The target in these notes is ribonuclease VapC from the Rhizobium/Agrobacterium group, the toxin half of a toxin-antitoxin pair, and the sequence shown may be only one domain of it. The binder is a minibinder of 71 residues.

Target sequence: MVKVLFDTNIVIDVLKGVPPASDVLSSYPQRAVSIITWMEVMVGTPGALTDATRDFLRGFQLIGLDENVAEQAVILRQLHRLKLPDAVIWATAKVHGLSLLTRDTKGFPRQHPEIIVPYEV

Starting design: SPSEKEVEEFAKKFKKLQKKYKSTKELEKEAFKLFRKEFMPGVANSTDPNELFLAKAKFLPFMFRVLERLQ

This is the structural model for those sequences.
Amino acid sequence: MVKVLFDTNIVIDVLKGVPPASDVLSSYPQRAVSIITWMEVMVGTPGALTDATRDFLRGFQLIGLDENVAEQAVILRQLHRLKLPDAVIWATAKVHGLSLLTRDTKGFPRQHPEIIVPYEV
Amino acid sequence: SPSEKEVEEFAKKFKKLQKKYKSTKELEKEAFKLFRKEFMPGVANSTDPNELFLAKAKFLPFMFRVLERLQ
Repeated sequence: MVKVLFDTNIVIDVLKGVPPASDVLSSYPQRAVSIITWMEVMVGTPGALTDATRDFLRGFQLIGLDENVAEQAVILRQLHRLKLPDAVIWATAKVHGLSLLTRDTKGFPRQHPEIIVPYEV
Repeated sequence: SPSEKEVEEFAKKFKKLQKKYKSTKELEKEAFKLFRKEFMPGVANSTDPNELFLAKAKFLPFMFRVLERLQ
């Protein structure tokens, strides 16, 4: 069974009603998000939908930023000149042996086999 | 995908629910039930967690549109 880490842009696409993003949810029933993605989604959520969005996010395993993830994120930031939030998200996938689902082809080099770009917009 | 007219009609029903249900959690629960009944009848009475999760993934963008109309 394949668990995957959803990058922030995929989760935001779901919340914007982008149809390919909804299809990706169906394709990957074992789902995780980084604490970074959780925070980014919640920051952008209207107050009236805070509880509903929190409930939606409970459909994902929430993976925290521990020392192992932090150390890997530093390495990835240094090697790839990523912004630190992106480095934490990628490090979370690598430390936990997950593929990373993302639309960000400019930030995450595709030659890494754990990086999956499931659709273009 | 619900039309702008369907969003507008749901916004009227949502305002009635806001008057009836005091807690945000109960309001959201009832709005989600109504959404499934009107737009996803195949899962209106579902208790399957995966079906409900996927339905909520469609409910949330719809509700962003509804709340926009209530501004």

Every structure and every outcome described here was computed; nothing was measured at the bench.

The starting design laid its second and third helices on the target. On helix 3, F53, L54, A57, L60, P61, M63, F64 and L67 formed a mostly greasy strip. L60 sat centrally, against the target's L15, A52 and F56, while M63, F64 and L67 lay over the loop that holds the target's P46, A48 and L49. Polar contacts worked around this strip: the binder's N50 hydrogen-bonded to the target's R31, and K56 formed a salt bridge with the target's D55. On helix 2, E28 hydrogen-bonded to the backbone of the target's A52 while lying close to D51, which carries the same negative charge. That design was the first incumbent, and each trial below was compared with the incumbent of its moment.

Trial 1 made two mutations, K25R on helix 2 and K56S on helix 3. Once they were made, the binder was predicted to grip the target more tightly than the incumbent did. K25 had only grazed the target's D51, whereas R25 formed a salt bridge with it. K56 gave up its salt bridge with D55, and S56 merely brushed the target's F56. The new ion pair at D51 probably helped offset the one lost at D55, but the two mutations were not separated. Both were carried forward.

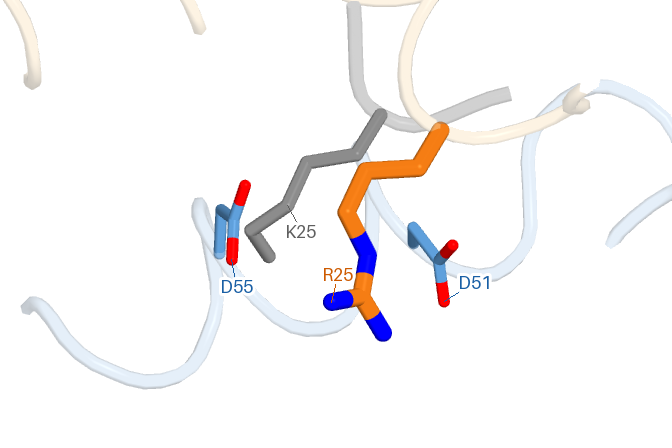
Close-up of K25R, with the old side chain in gray, the new one in orange and the target's D51 and D55 in blue. Dashes in these pictures mark polar contacts in a single prediction; some don't hold up in repeat predictions, and the text doesn't count them.

Trial 2 made F64W and L67Y, both near the end of helix 3. Carrying them, the binder was predicted to attach to the target far less firmly. F64 had rested on the target's L15, P46 and L49; W64 kept the last two and lost L15. L67 had touched P46, A48 and L49, and Y67 lost P46. Elsewhere, R25 lost its salt bridge with D51, and E28 and M63 came away from L49. The larger rings may have fitted poorly against this loop and disturbed their neighbors. The incumbent stayed.

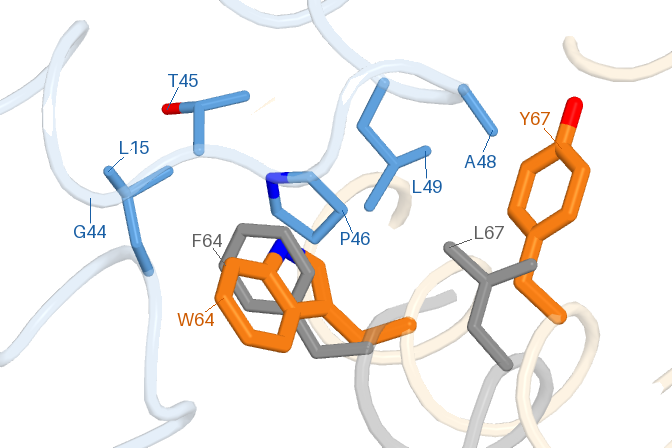
Close-up of F64W and L67Y beside the target's L15, P46, A48 and L49.

Trial 3 made T24F on helix 2 and L60M on helix 3. Placed in the incumbent, the pair was predicted to shift binding strongly in the unfavorable direction. T24 had grazed the target's G47 and A48; F24 grazed only D51. M60 kept all of L60's contacts, with L15, L49, A52 and F56, and added T53, so the contacts at 60 do not explain the drop. The salt bridge from R25 to D51 disappeared, and that loss may have contributed. The incumbent stayed.

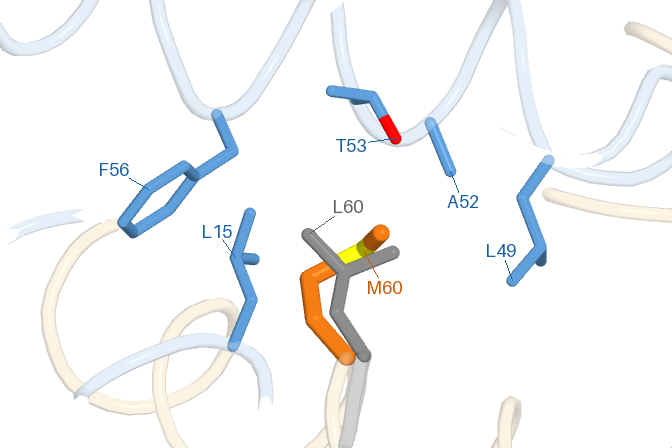
Close-up of L60M among the target's L15, L49, A52, T53 and F56.

Trial 4 made T24V, E28Q and L60T. Once these were in place, the binder was predicted to grip the target far more loosely than the incumbent did. V24 touched D51 only lightly. E28 had hydrogen-bonded to the backbone of the target's L49, D51 and A52; Q28 kept only the bond to A52, though it gained one to D55. T60 held on to L15 but lost L49, A52 and F56. R25 again lost its salt bridge, and K58 lost a hydrogen bond to the target's S22. Threonine is smaller and more polar than leucine, so it probably filled this greasy site less well. The incumbent stayed.

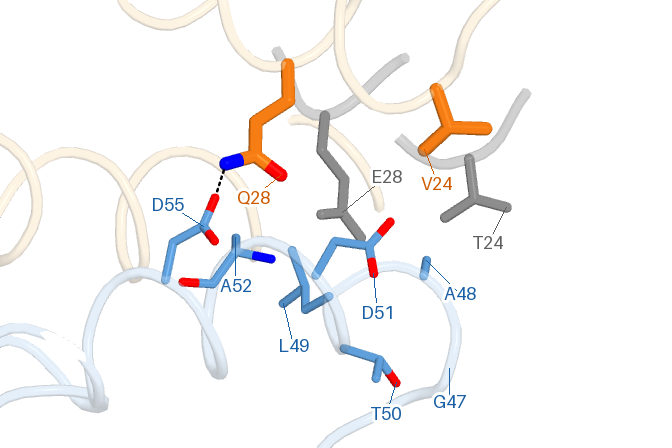
Close-up of E28Q and T24V near the target's A48, L49, D51, A52 and D55.

Trial 5 made L60W, P61Y and F64M, all on helix 3. With these mutations the binder was predicted to attach far less firmly. In the incumbent, P61 lay against the target's L15 and G17, next to the contacts of L60 and F64 already described. The model could not place the new side chains reliably, so no replacement contacts can be described. Tryptophan and tyrosine are much bulkier than the leucine and proline they replaced, and may simply not have fitted. The incumbent stayed.

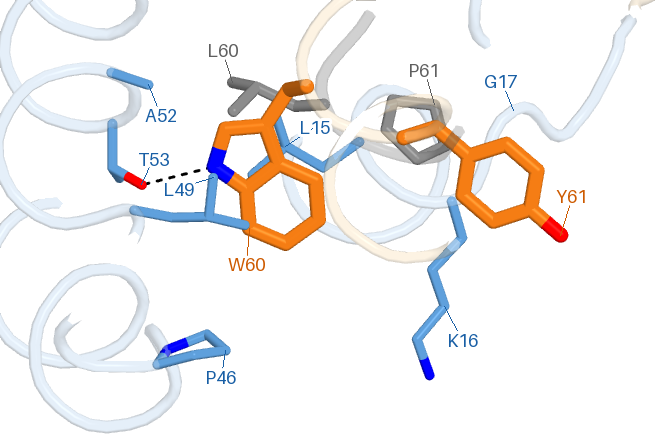
Close-up of L60W and P61Y near the target's L15, K16, G17, L49 and A52.

Trial 6 made R25E, E28Y and P61R. Placed in the incumbent, they were predicted to shift binding strongly against the complex. E25 only grazed D51, where R25 had formed a salt bridge. Y28 lost E28's hydrogen bonds to the backbone of L49, D51 and A52 and made one to the backbone of A48. R61 kept the contacts with L15 and G17, and added K16 along with a hydrogen bond to its backbone. The likeliest weakness was at 25, where a negative side chain now faced a negative aspartate, although three mutations came together. The incumbent stayed.

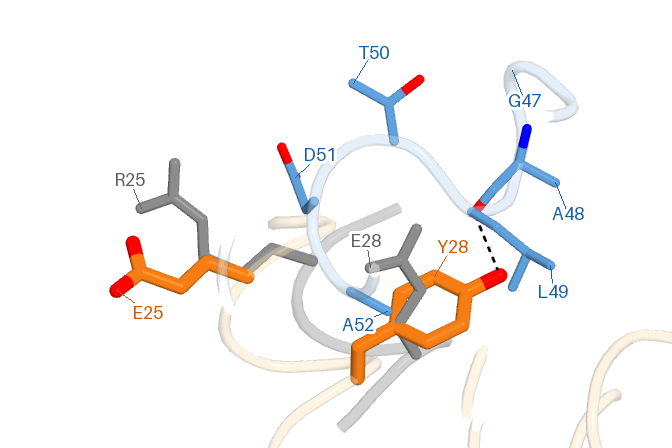
Close-up of E28Y and R25E near the target's A48, L49, D51 and A52.

Trial 7 made E28Q, F53A and F64L. Once they were made, the binder was predicted to grip the target about as tightly as the incumbent did. Q28 kept its hydrogen bond to the backbone of A52 but lost those to L49 and D51. F53 had lain against the target's L25, R31, F56, G59 and F60, and A53 barely reached the first four. L64 kept P46 and L49 without L15. In exchange, N50 met P29, L54 met S26 and S56 settled on F56. These gains may have balanced the losses. The incumbent stayed.

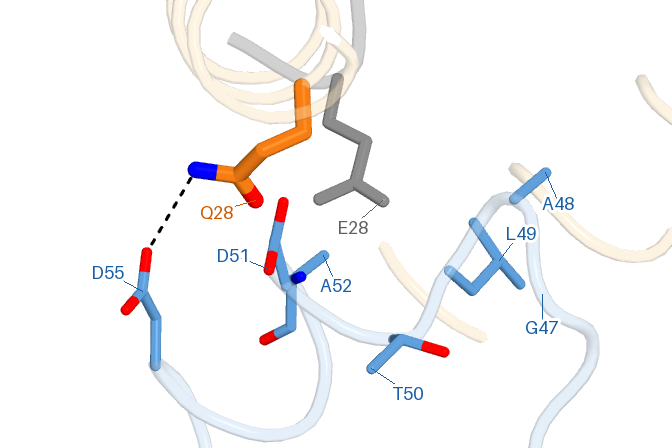
Close-up of E28Q near the target's A48, L49, D51, A52 and D55.

Trial 8 made T24Q, F53I and E68K. Carrying them, the binder was predicted to attach to the target more firmly. Q24 hydrogen-bonded to the backbone of the target's A48 and lay against that residue, which T24 had only skimmed. I53 touched only F56 and G59, fewer residues than F53 had, while L54 gained S26 and S56 gained F56. Residue 68 made no steady contact before or after. The longer, polar glutamine plausibly helped by reaching A48, but the trial did not isolate it. All three mutations were carried forward.

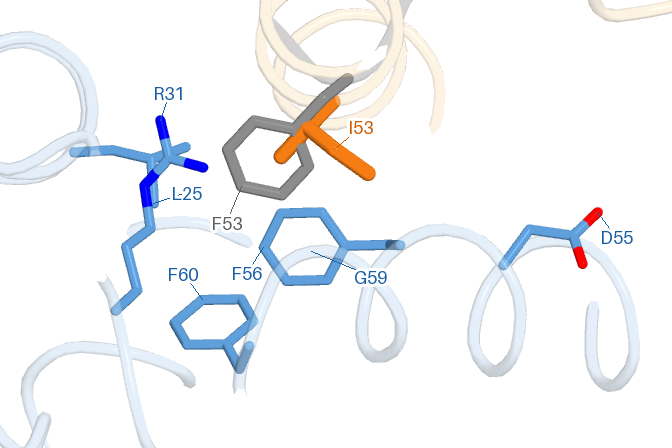
Close-up of F53I near the target's L25, R31, F56, G59 and F60.

Trial 9 made F14Y on helix 1, S46T in a loop and F64L on helix 3. Placed in the incumbent, these mutations were predicted to shift binding in the favorable direction. The contacts hardly moved: Y14 grazed A48 where F14 had touched nothing steadily, residue 46 stayed clear of the target, and L64 met P46 just as F64 had in this incumbent. So the contacts do not account for the gain. All three were carried forward.

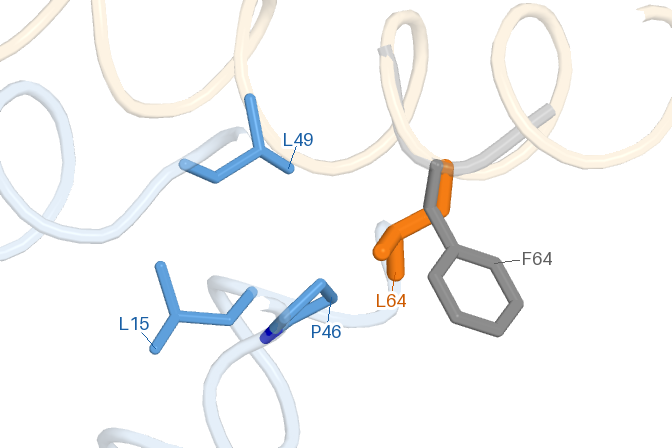
Close-up of F64L near the target's L15, P46 and L49.

Trial 10 made P2F in an N-terminal loop, Y14F and I53F. With these in place, the binder was predicted to grip the target more loosely than the incumbent did. F2 touched nothing steadily, and F14 lost the light contact with A48. F53 regained L25, R31 and F60 while keeping F56 and G59, yet L54 lost both L25 and S26, and N50 lost its hydrogen bond to R31. The bulkier ring may have crowded L54, so that more contact at one position was paid for at the next. The incumbent stayed.

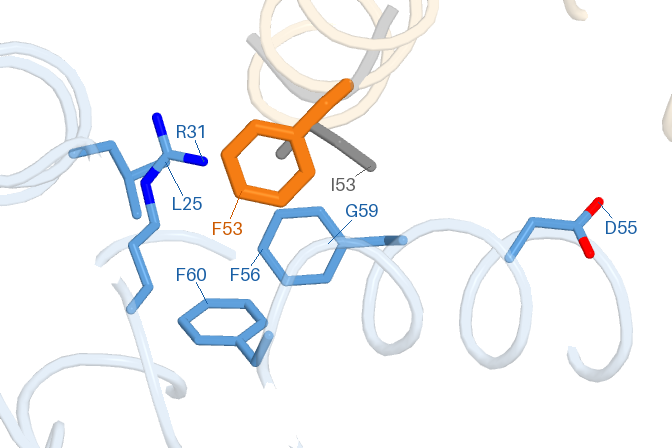
Close-up of I53F near the target's L25, R31, F56, G59 and F60.

Trial 11 made Y14V, E28N and P61L. Carrying them, the binder was predicted to attach with about equal firmness. N28 hydrogen-bonded to the backbone of A48 and A52, while E28 had bonded to that of D51 and A52. L61 kept K16 but lost L15 and G17, and V14 touched nothing steadily. Q24 and K58 lost their hydrogen bonds, while N50 gained P29 and I53 gained L25. Neutral asparagine also removed the like charge near D51, which may have helped offset the losses. The incumbent stayed.

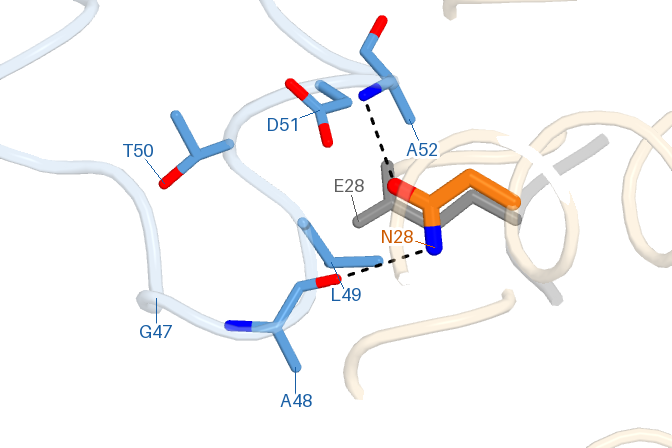
Close-up of E28N near the target's A48, L49, D51 and A52.

Trial 12 made E28L, L60K and P61D. Placed in the incumbent, they were predicted to shift binding strongly in the unfavorable direction. The model found no trustworthy placement for the altered side chains, so only the old contacts are known: E28's hydrogen bonds to the backbone of D51 and A52, L60 against L15, L49, A52 and F56, and P61 on L15, K16 and G17. Lysine's charge was probably a poor match for the greasy surroundings of L60. The incumbent stayed.

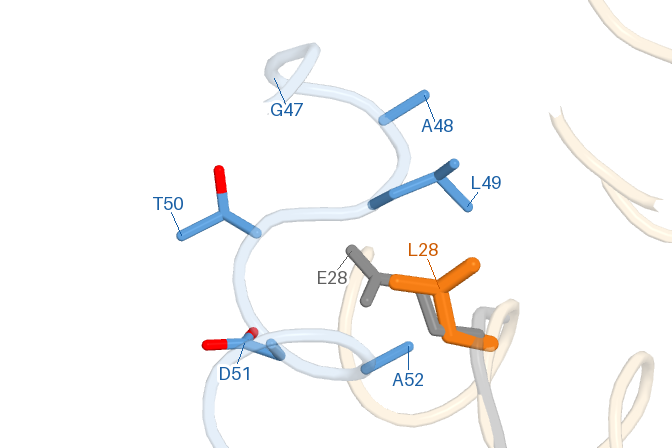
Close-up of E28L, laid onto the earlier design's pose, near the target's A48, L49, D51 and A52.

Trial 13 made L54Q, S56M and L67R. Once they were made, the binder was predicted to grip the target far more loosely than the incumbent did. Q54 gained a hydrogen bond to S26 but lost L25. M56 kept F56 and added D55. R67 touched the same A48 and L49 as L67 had, while E28 drew away from both. A charged arginine probably suits that apolar patch less well than leucine, even with the same neighbors. The incumbent stayed.

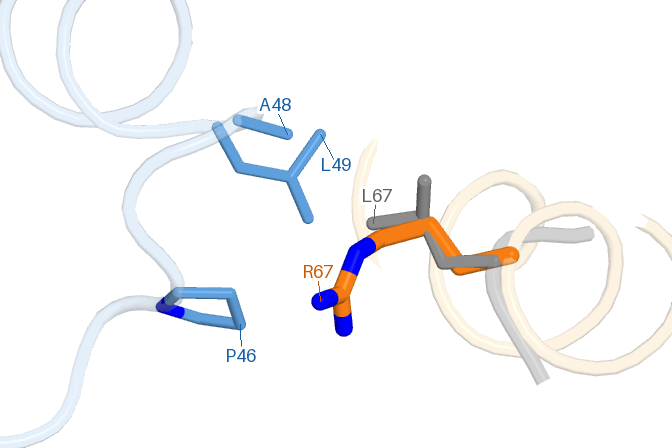
Close-up of L67R near the target's P46, A48 and L49.

Trial 14 made E28W and L54F. Carrying them, the binder was predicted to attach less firmly. W28 lay against D51, A52 and D55 but lost E28's backbone hydrogen bonds and its contacts with A48 and L49. F54 only skimmed S22 and S26, where L54 had rested on L25 and S26. N50's hydrogen bond to R31 was lost as well. The broad ring at 28 probably did not make up for the lost polar contacts. The incumbent stayed.

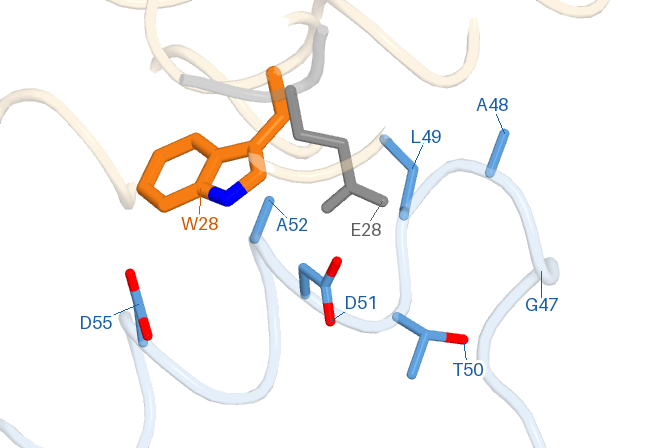
Close-up of E28W near the target's A48, L49, D51, A52 and D55.

Trial 15 made Q24V and I53P. Placed in the incumbent, the pair was predicted to shift binding strongly against the complex. V24 still rested on A48 but lost the hydrogen bond to its backbone. P53 kept G59 and lost F56. R25, which in this incumbent paired with D55, lost that salt bridge, and E28 came off A52. The missing ion pair may explain part of the fall, though not which mutation caused it. The incumbent stayed.

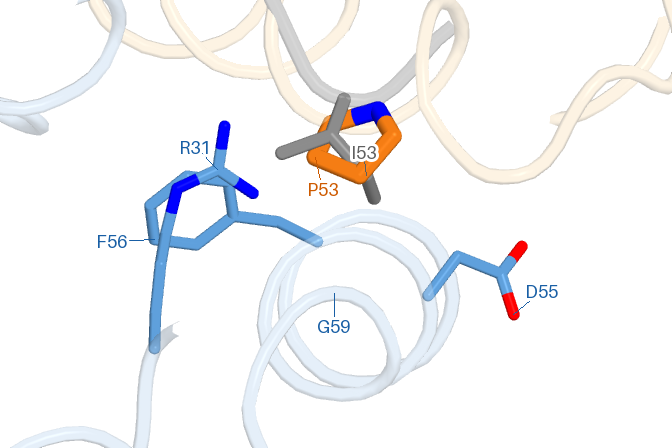
Close-up of I53P near the target's R31, D55, F56 and G59.

Trial 16 made L60M and M63Q. With both in place, the binder was predicted to grip the target far more loosely than the incumbent did. M60 kept L15, L49 and A52 and exchanged F56 for T53. Q63 still lay on L49, as M63 had. E28 lost A48, L49 and its hydrogen bond to the backbone of D51. Polar glutamine may have suited the greasy L49 less well than methionine. The incumbent stayed.

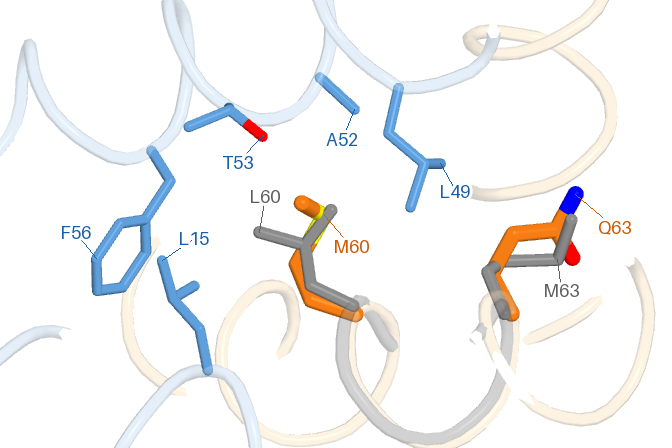
Close-up of L60M and M63Q among the target's L15, L49, A52, T53 and F56.

The best design overall was therefore the one that came out of trial 9. It carried K25R, K56S, T24Q, F53I, E68K, F14Y, S46T and F64L, and was predicted to bind far more strongly than the starting design.

Final design: SPSEKEVEEFAKKYKKLQKKYKSQRELEKEAFKLFRKEFMPGVANTTDPNELILASAKFLPFMLRVLKRLQ

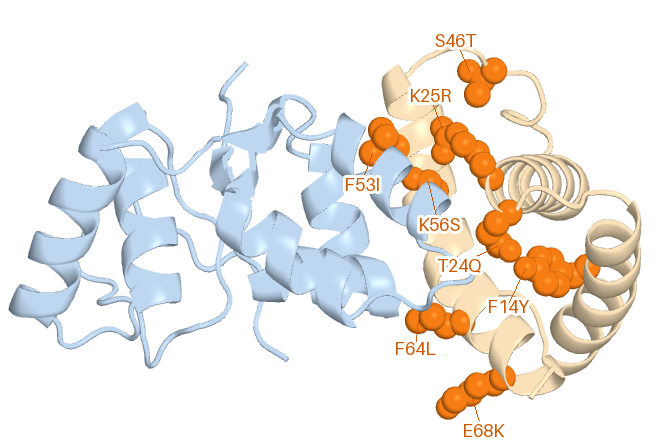
The whole final complex, with the target in pale blue, the binder in pale orange and the side chains that differ from the start as orange spheres.

What does this target want from a binder? The predictions favor a greasy strip on helix 3 framed by polar contacts from helix 2. Leucine is favored at 60, facing L15, L49, A52 and F56: methionine, threonine, tryptophan and lysine all came in trials that fell far behind, though never alone. Leucine at 67, over A48 and L49, is favored over tyrosine or arginine with the same caution. At 64, leucine appeared in an even trial and a winning one, while tryptophan and methionine appeared only in large losses. Proline at 61 looks sound; leucine there came in an even trial, but tyrosine, arginine and aspartate came in large losses.

On helix 2, the predictions favor a positive charge at 25, near D51 and D55, and a polar side chain at 28 that can hydrogen-bond to the target's backbone. Glutamate served there throughout, and asparagine and glutamine each appeared in an even trial, although glutamine also appeared in a large loss. Glutamine at 24, reaching the backbone of A48, is the favored choice over valine or phenylalanine.

At 53, more contact did not mean a better prediction: isoleucine arrived in a winning trial, alanine in an even one, and the return to phenylalanine in a losing one. Proline there is best avoided, as are bulky rings forced into the strip and charges set against its greasy center. Because nearly every verdict covers several mutations at once, each of these preferences would be worth testing one mutation at a time.